Researcher: The target is a PIN domain-containing protein from Corynebacterium, possibly just one domain of it, and the binder is a 92-residue minibinder.

Target: MRVYFIDTSVLDNLLEIPKKSQDREQVKNDFSKRQSENSRFILPITAVIETGNHIAQLSDGQVRRAIAEKFSQMLELTAQRQAPWILHDFQWNKEFITELISQHRAGQTMVELMMQQVGGGDLCILTERELYRRATGITAEVWTYDTMLASST

Starting design: SEEEENEELIEKMQNLLNTLSMALATNDPKLLKKAFKNLKKAFPEFEKHGGDSEEYKKLAKMLKEFIKEFSGKEEIDAEAFQEKAKEVRKLM

Predicted structure:
């Protein structure tokens, strides 16, 4: 079983967000390949937040509405457990914050990673991944087309 | 264990079915085509599994009928698809 945390770049490409979907064919190919393997996909909250921000910032009102409607439908399927990914059931608590600061598996603390300009959303994904590993014994991969996040995994 | 293997195969079928649902909801015919190709490729292995489980055999039969009805169609009736997908999911 391979487990992937999907990030914002995957959603941006699947939704064909202007200027953020140059990898859309590769995302579809990788999706298909990973589904042909024994794979599980997890949607982290930071991918939802960041994708929502990208949609809200689109200047063309007709394009913004069309993509927002697709995103809303995608999240509705997610809530009904009818999307190709699942949600990670974790608590926003002391354990999460402690791991966010320490970054146990990164070999570098949150401060050190931020000095390398790693963003808060990326740090939260890495934190969710470590909590998932503690709960399941599975070291998940991060599925991204963002060079900075890929380098941090 | 045979139960763990069956659960993994069911999860794979569920993931592919959910990808079809997402591709229809987001109007993505390329993703739809890829997901159907994967579903058709994976189904023979799924169908062989499960031993004598009547629940598993019922799921395999419904999934086979689903694939036959919708795979390879140029146009898919989204309401018919969602209704049939709902019936398949009840067995998962």
């Amino acid at each position: 079983m391979r487990v992937y945390f999907i990030d914002t770049s995957v959603l941006d490409n699947l939704l064909e967000i202007p200027k953020k979907s140059q990898d859309r064919e590769q995302v579809k190919n990788d999706f298909s390949k990973r589904q042909s393997e024994n794979s599980r996909f997890i949607l982290p909250i930071t991918a939802v937040i960041e994708t929502g921000n990208h949609i809200a910032q689109l200047s063309d009102g007709q394009v913004r509405r069309a993509i927002a409607e697709k995103f809303s439908q995608m999240l509705e399927l997610t809530a009904q457990r009818q999307a190709p990914w699942i949600l990670h059931d974790f608590q926003w608590n002391k354990e999460f914050i402690t791991e966010l600061i320490s970054q146990h598996r990164a070999g570098q603390t949150m401060v050190e990673l931020m000095m390398q300009q790693v963003g808060g959303g990326d740090l939260c994904i890495l934190t969710e991944r470590e909590l998932y590993r503690r709960a399941t014994g599975i070291t998940a991969e991060v599925w991204t087309y963002d060079t900075m996040l890929a380098s941090s995994t | 264990s045979e139960e763990e293997e069956n659960e993994e195969l069911i999860e794979k079928m569920q993931n592919l079915l959910n990808t079809l649902s997402m591709a229809l909801a987001t109007n993505d015919p390329k993703l739809l085509k890829k997901a159907f190709k994967n579903l058709k490729k994976a189904f023979p292995e799924f169908e062989k599994h499960g031993g004598d489980s009547e629940e598993y055999k019922k799921l395999a039969k419904m999934l086979k009928e689903f694939i036959k009805e919708f795979s390879g169609k140029e146009e898919i009736d989204a309401e018919a698809f969602q209704e049939k997908a709902k019936e398949v999911r009840k067995l998962m």

How does the binder sit?

Modeller: Mostly on its first helix. Binder M22 lies against the target's F31, M74, P84 and W85, while binder N18 hydrogen-bonds to the backbone of target R81 and A83. The following loop and second helix run along the target helix bearing K28 and S32. All structures and outcomes here are computed predictions, untested by experiment.

Researcher: What happens with K12Y and L31P in the binder?

Modeller: A large loss is predicted. K12 had hydrogen-bonded to the backbone of target S36, and L31 only grazed the target, but now the binder has no reliable placement. Proline may disrupt the second helix, though the mutations aren't separated.

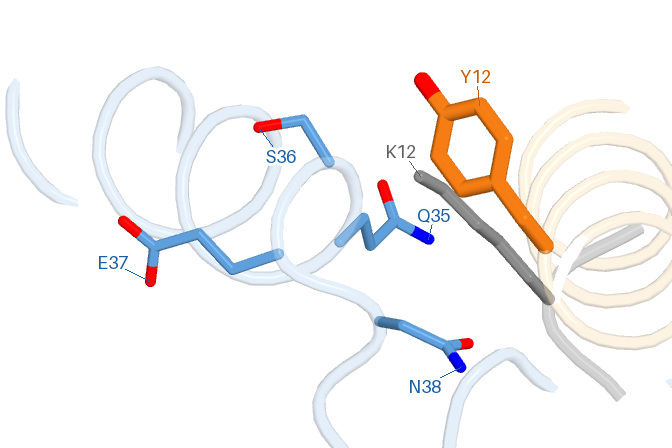
Binder mutation K12Y near target Q35, S36, E37 and N38, with the old side chain gray, the new one orange and target residues blue. Here and below, any dashes link polar atoms that lie close in one sampled model; the description keeps to bonds found in a majority of the models.

Researcher: And L16A with D28N?

Modeller: The modelled interaction gets much weaker. Alanine scarcely reaches target Q35, where leucine rested. Neutral asparagine gives up the salt bridge to target K28 and bonds to the backbone of target L14 instead. Binder E11 also loses its salt bridge to target R40.

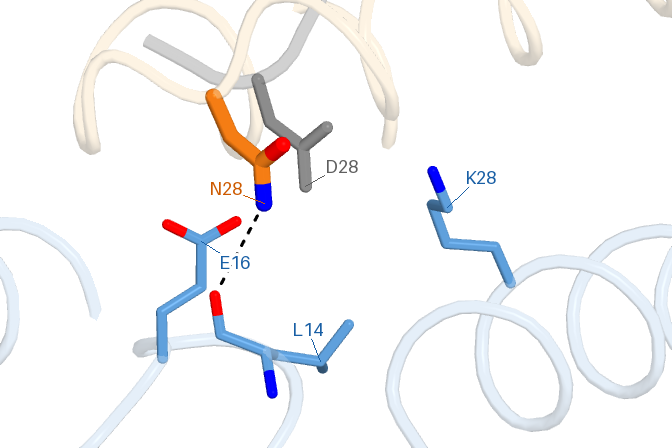
Binder mutation D28N with target L14, E16 and K28.

Researcher: What about L16S and N38Q?

Modeller: They are predicted to be very harmful. Binder L16 had met target Q35, and binder N38 had hydrogen-bonded to target S32; now no dependable pose emerges. Losing leucine's nonpolar bulk is a possible cause.

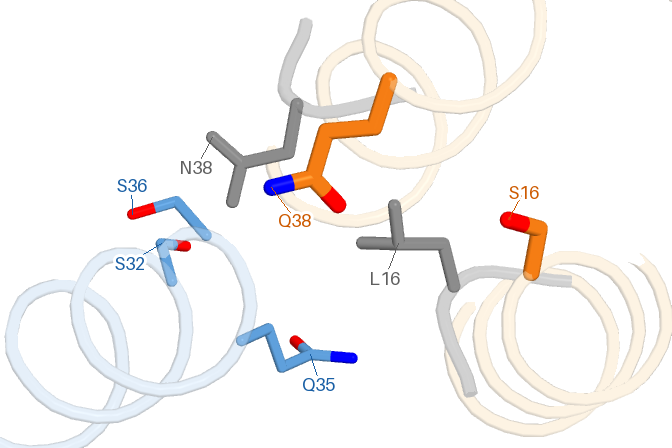
Binder mutations N38Q and L16S with target S32, Q35 and S36.

Researcher: Suppose both become arginine, L16R and N38R?

Modeller: This is expected to be a much weaker binder. Binder R16 finds no lasting contact, and R38 trades the bonds to target S32 for contact with target Q35. Every replacement of L16 has accompanied a large loss, suggesting leucine matters, perhaps by supporting the binder's fold.

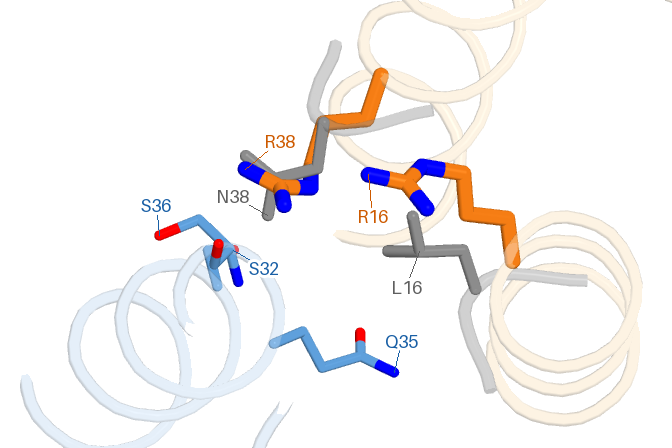
Binder mutations N38R and L16R with target S32, Q35 and S36.

Researcher: How do K12R and L31Y fare?

Modeller: They are predicted to be harmless but no help, so the starting sequence remains the working design. Arginine drops the bond to target S36 and only brushes the target's E37 and N38. Tyrosine settles against target K28, possibly compensating.

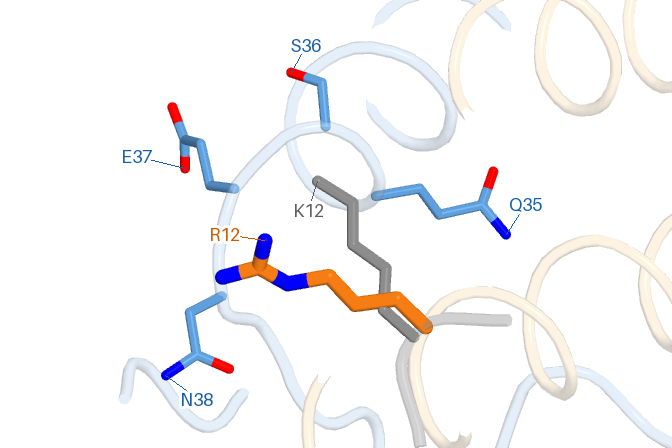
Binder mutation K12R with target Q35, S36, E37 and N38.

Researcher: K30L with K34R?

Modeller: Predicted binding hardly changes, and neither is kept. Leucine exchanges a salt bridge with target E25 for contact with target K28. Arginine, long and positive like lysine, preserves the hydrogen bond to target N29.

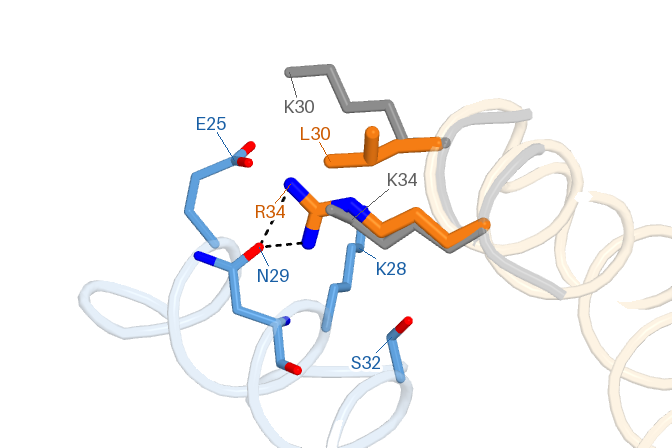
Binder mutations K34R and K30L with target E25, K28, N29 and S32.

Researcher: What do T19I and K34Q do?

Modeller: They are predicted to diminish binding sharply. Isoleucine still touches target Q35 but has no hydroxyl to bond with it. The shorter glutamine bonds to target S32 and lets go of K28 and N29. Binder K12, N18 and N38 also lose bonds to the target's backbone, suggesting a shifted fit.

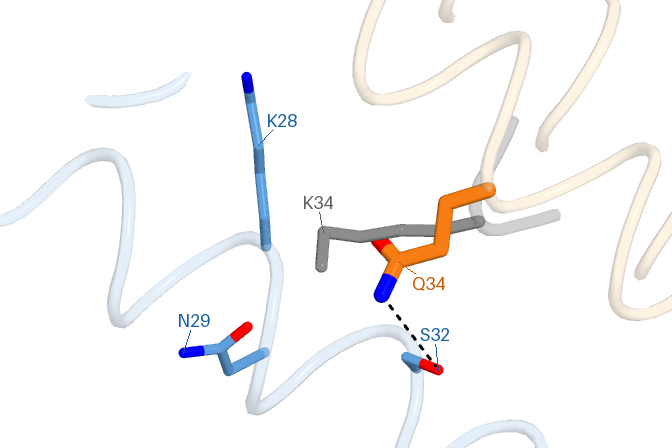
Binder mutation K34Q with target K28, N29 and S32.

Researcher: And Q14Y with M22L?

Modeller: The modelled interaction gets stronger, and this becomes the working design. Binder Q14 had no consistent partner, whereas tyrosine reaches the backbone of target R81 with a hydrogen bond. Leucine keeps methionine's contacts with target F31, M74, P84 and W85, and its less flexible side chain may suit that hydrophobic patch. Either could be responsible.

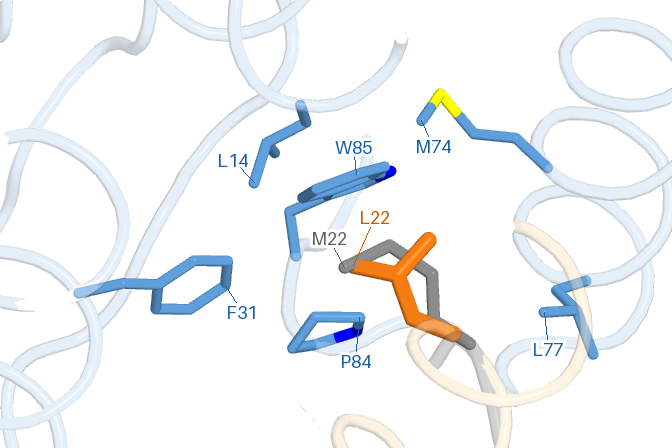
Binder mutation M22L with target L14, F31, M74, L77, P84 and W85.

Researcher: On that background, A25L and R89N?

Modeller: The result is a large predicted loss. Leucine presses against target Q73 and M74, where alanine made only faint contacts, while asparagine nearly loses arginine's contact with target Q82. Binder Y14 and T26 lose their hydrogen bonds too, so the added bulk may displace the first helix.

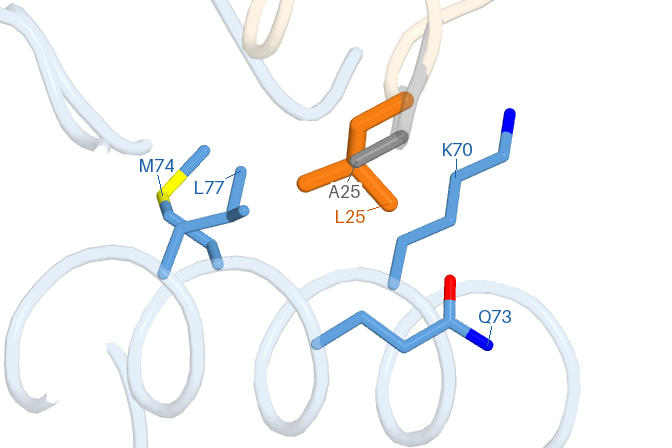
Binder mutation A25L with target K70, Q73, M74 and L77.

Researcher: What about K12Y with D28Y?

Modeller: Binding is expected to stay about level, so the working design stands. Binder Y12 swaps the bond to target S36 for contact with Q35. Y28 gives up the salt bridge to target K28, but lies against target L14 and R24 and escapes the like charge of target E16. Tolerance of Y12 here points to proline as the earlier problem.

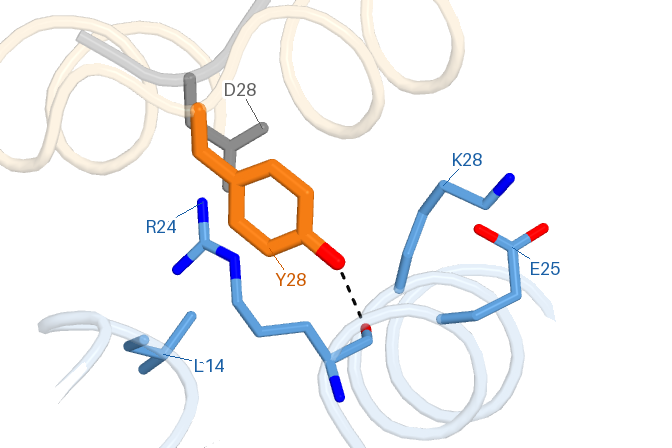
Binder mutation D28Y with target L14, R24, E25 and K28.

Researcher: L22N and A25T?

Modeller: That design is expected to be a far weaker binder, and its position on the target becomes uncertain. Binder A25 contributed little contact, but L22 covered the hydrophobic patch around target F31 and W85. Burying a polar amide there is probably costly, though threonine may contribute.

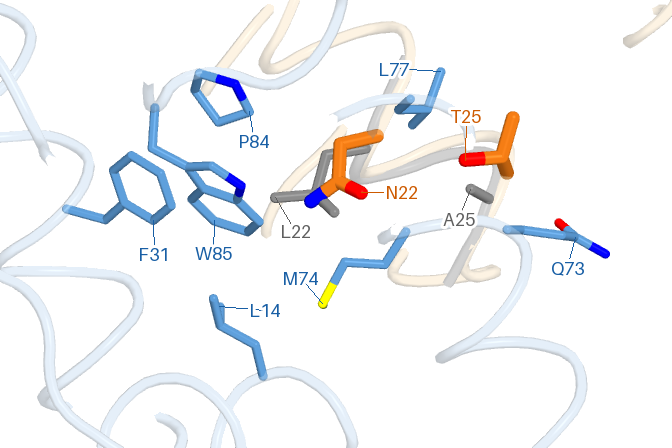
Binder mutations L22N and A25T, laid onto the working design's pose, with target L14, F31, Q73, M74, L77, P84 and W85.

Researcher: How about T19S and T26I?

Modeller: The pair is predicted to boost binding and joins the working design. Serine retains the hydrogen bond to target Q35 with less bulk. Isoleucine keeps the backbone bond to target K70 and adds nonpolar contact with target L14 and K70. That extra burial is a plausible explanation, although it isn't isolated.

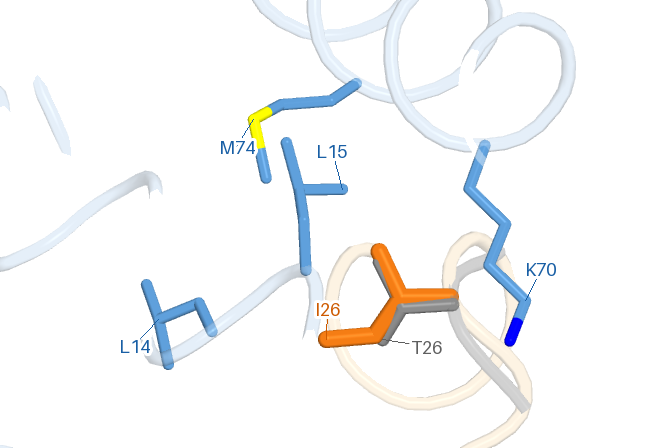
Binder mutation T26I with target L14, L15, K70 and M74.

Researcher: What comes of E11D with R89L?

Modeller: The modelled interaction gets weaker. Aspartate still forms the salt bridge to target R40, and leucine still touches target Q82, so the contacts don't explain the loss.

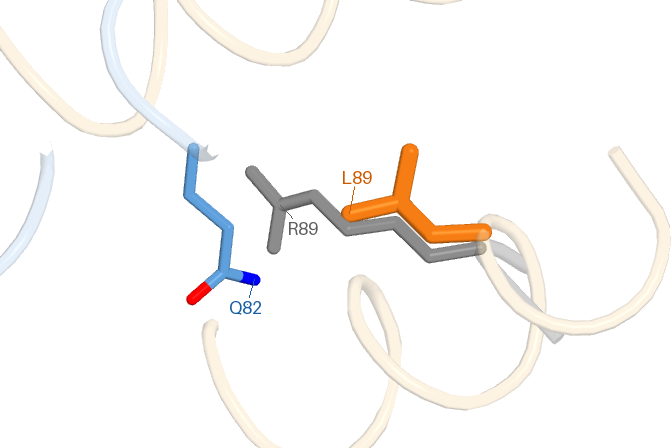
Binder mutation R89L with target Q82.

Researcher: And K12S with L22W?

Modeller: They are predicted to be harmful. Serine hydrogen-bonds to target N38, which lysine simply leaned on. Tryptophan keeps leucine's partners and adds target L14 and L77, but binder S21 and I26 lose their own contacts with L77 and L14, respectively. The large ring may crowd its neighbours out.

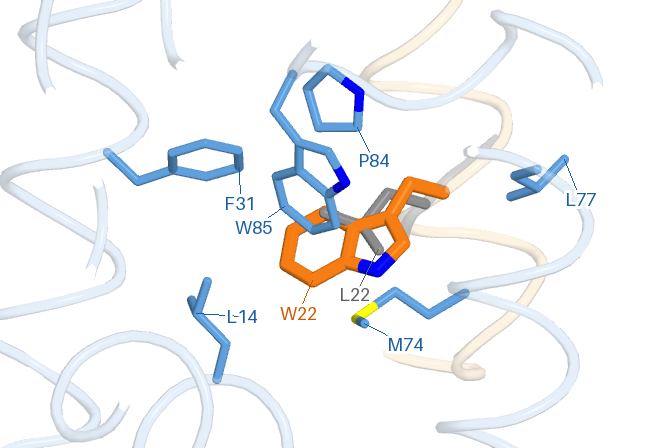
Binder mutation L22W with target L14, F31, M74, L77, P84 and W85.

Researcher: K12H with K30D?

Modeller: This is a predicted gain, and both enter the working design. Histidine rests on target N38 as lysine did. Binder K30 had only grazed target E25, while aspartate forms a salt bridge with target K28, which may outweigh sitting near the negative E25. Binder L16 also regains contact with target Q35.

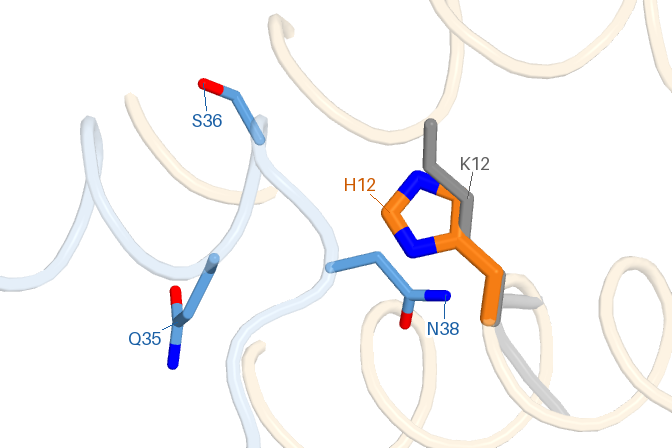
Binder mutation K12H with target Q35, S36 and N38.

Researcher: What about N18D and A25S?

Modeller: Expect a much weaker binder. Serine, like alanine, hardly meets the target. Aspartate stays against target Q82, A83 and P84 but loses the bonds to the R81 and A83 backbone, and binder Y14 loses its bond too. Aspartate cannot donate hydrogen bonds to backbone carbonyls as asparagine can, which likely explains much of this.

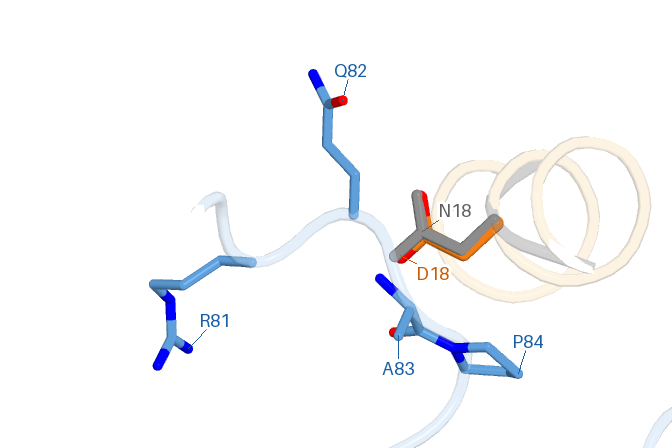
Binder mutation N18D with target R81, Q82, A83 and P84.

Researcher: N15T with A25V?

Modeller: They are predicted to be neutral and aren't adopted. Threonine firms up a faint contact with target P84, and valine does likewise with target K70, Q73 and L77. Binder I26 shifts from target K70 to M74. Position 25 apparently has room for modest bulk, with no evident benefit.

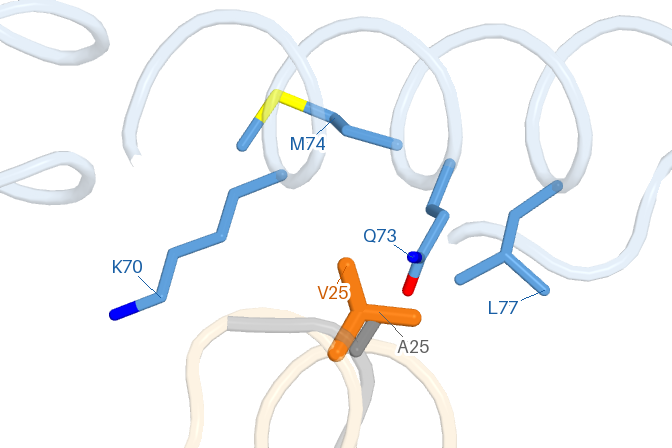
Binder mutation A25V with target K70, Q73, M74 and L77.

Researcher: And N38I with F66L?

Modeller: The modelled interaction is essentially unchanged, so the working design stays. Isoleucine replaces the hydrogen bonds to target S32 with close contact along S32, Q35 and S36, suggesting those bonds are dispensable. Neither residue at binder position 66 engages the target consistently.

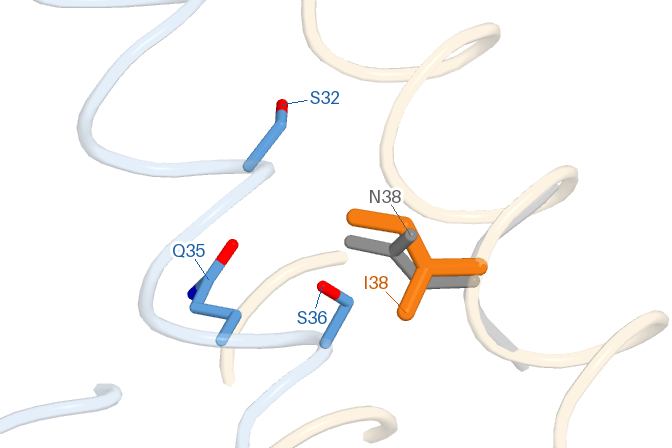
Binder mutation N38I with target S32, Q35 and S36.

Researcher: Which design comes out best overall?

Modeller: The one carrying K12H, Q14Y, T19S, M22L, T26I and K30D. It has a confidently modelled interface and is expected to be a much stronger binder than the starting design.

Final design: SEEEENEELIEHMYNLLNSLSLALAINDPDLLKKAFKNLKKAFPEFEKHGGDSEEYKKLAKMLKEFIKEFSGKEEIDAEAFQEKAKEVRKLM

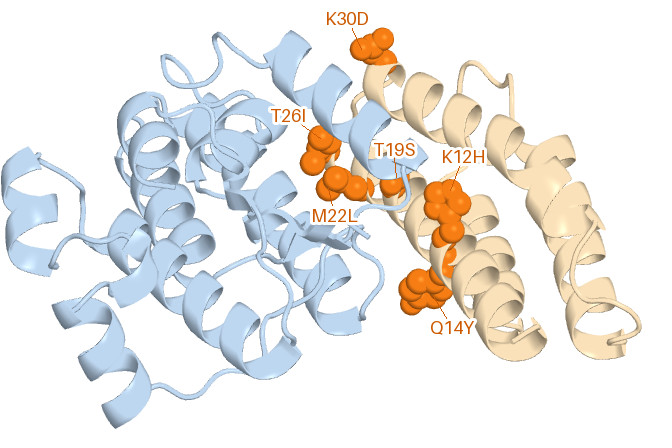
The whole final complex, with the target pale blue, the binder pale orange and side chains that differ from the start as orange spheres.

Researcher: So what does this target want from a binder?

Modeller: The predictions favor a medium-sized hydrophobic side chain at binder position 22, against target F31, M74, P84 and W85, with isoleucine at 26 reaching target L14 and K70. They favor hydrogen-bond donors at 14 and 18 for the target backbone around R81, and a small hydroxyl-bearing residue at 19 for target Q35. Acidic residues at 28 and 30 suit target K28, and glutamate at 11 suits target R40. Binder L16, R89 and a long positive residue at 34 look worth keeping, while positions 12 and 38 seem more forgiving.

The predictions argue against proline in the second helix, asparagine or tryptophan at 22, aspartate at 18 and leucine at 25. Since every design changes a pair of residues, each of these preferences remains an inference.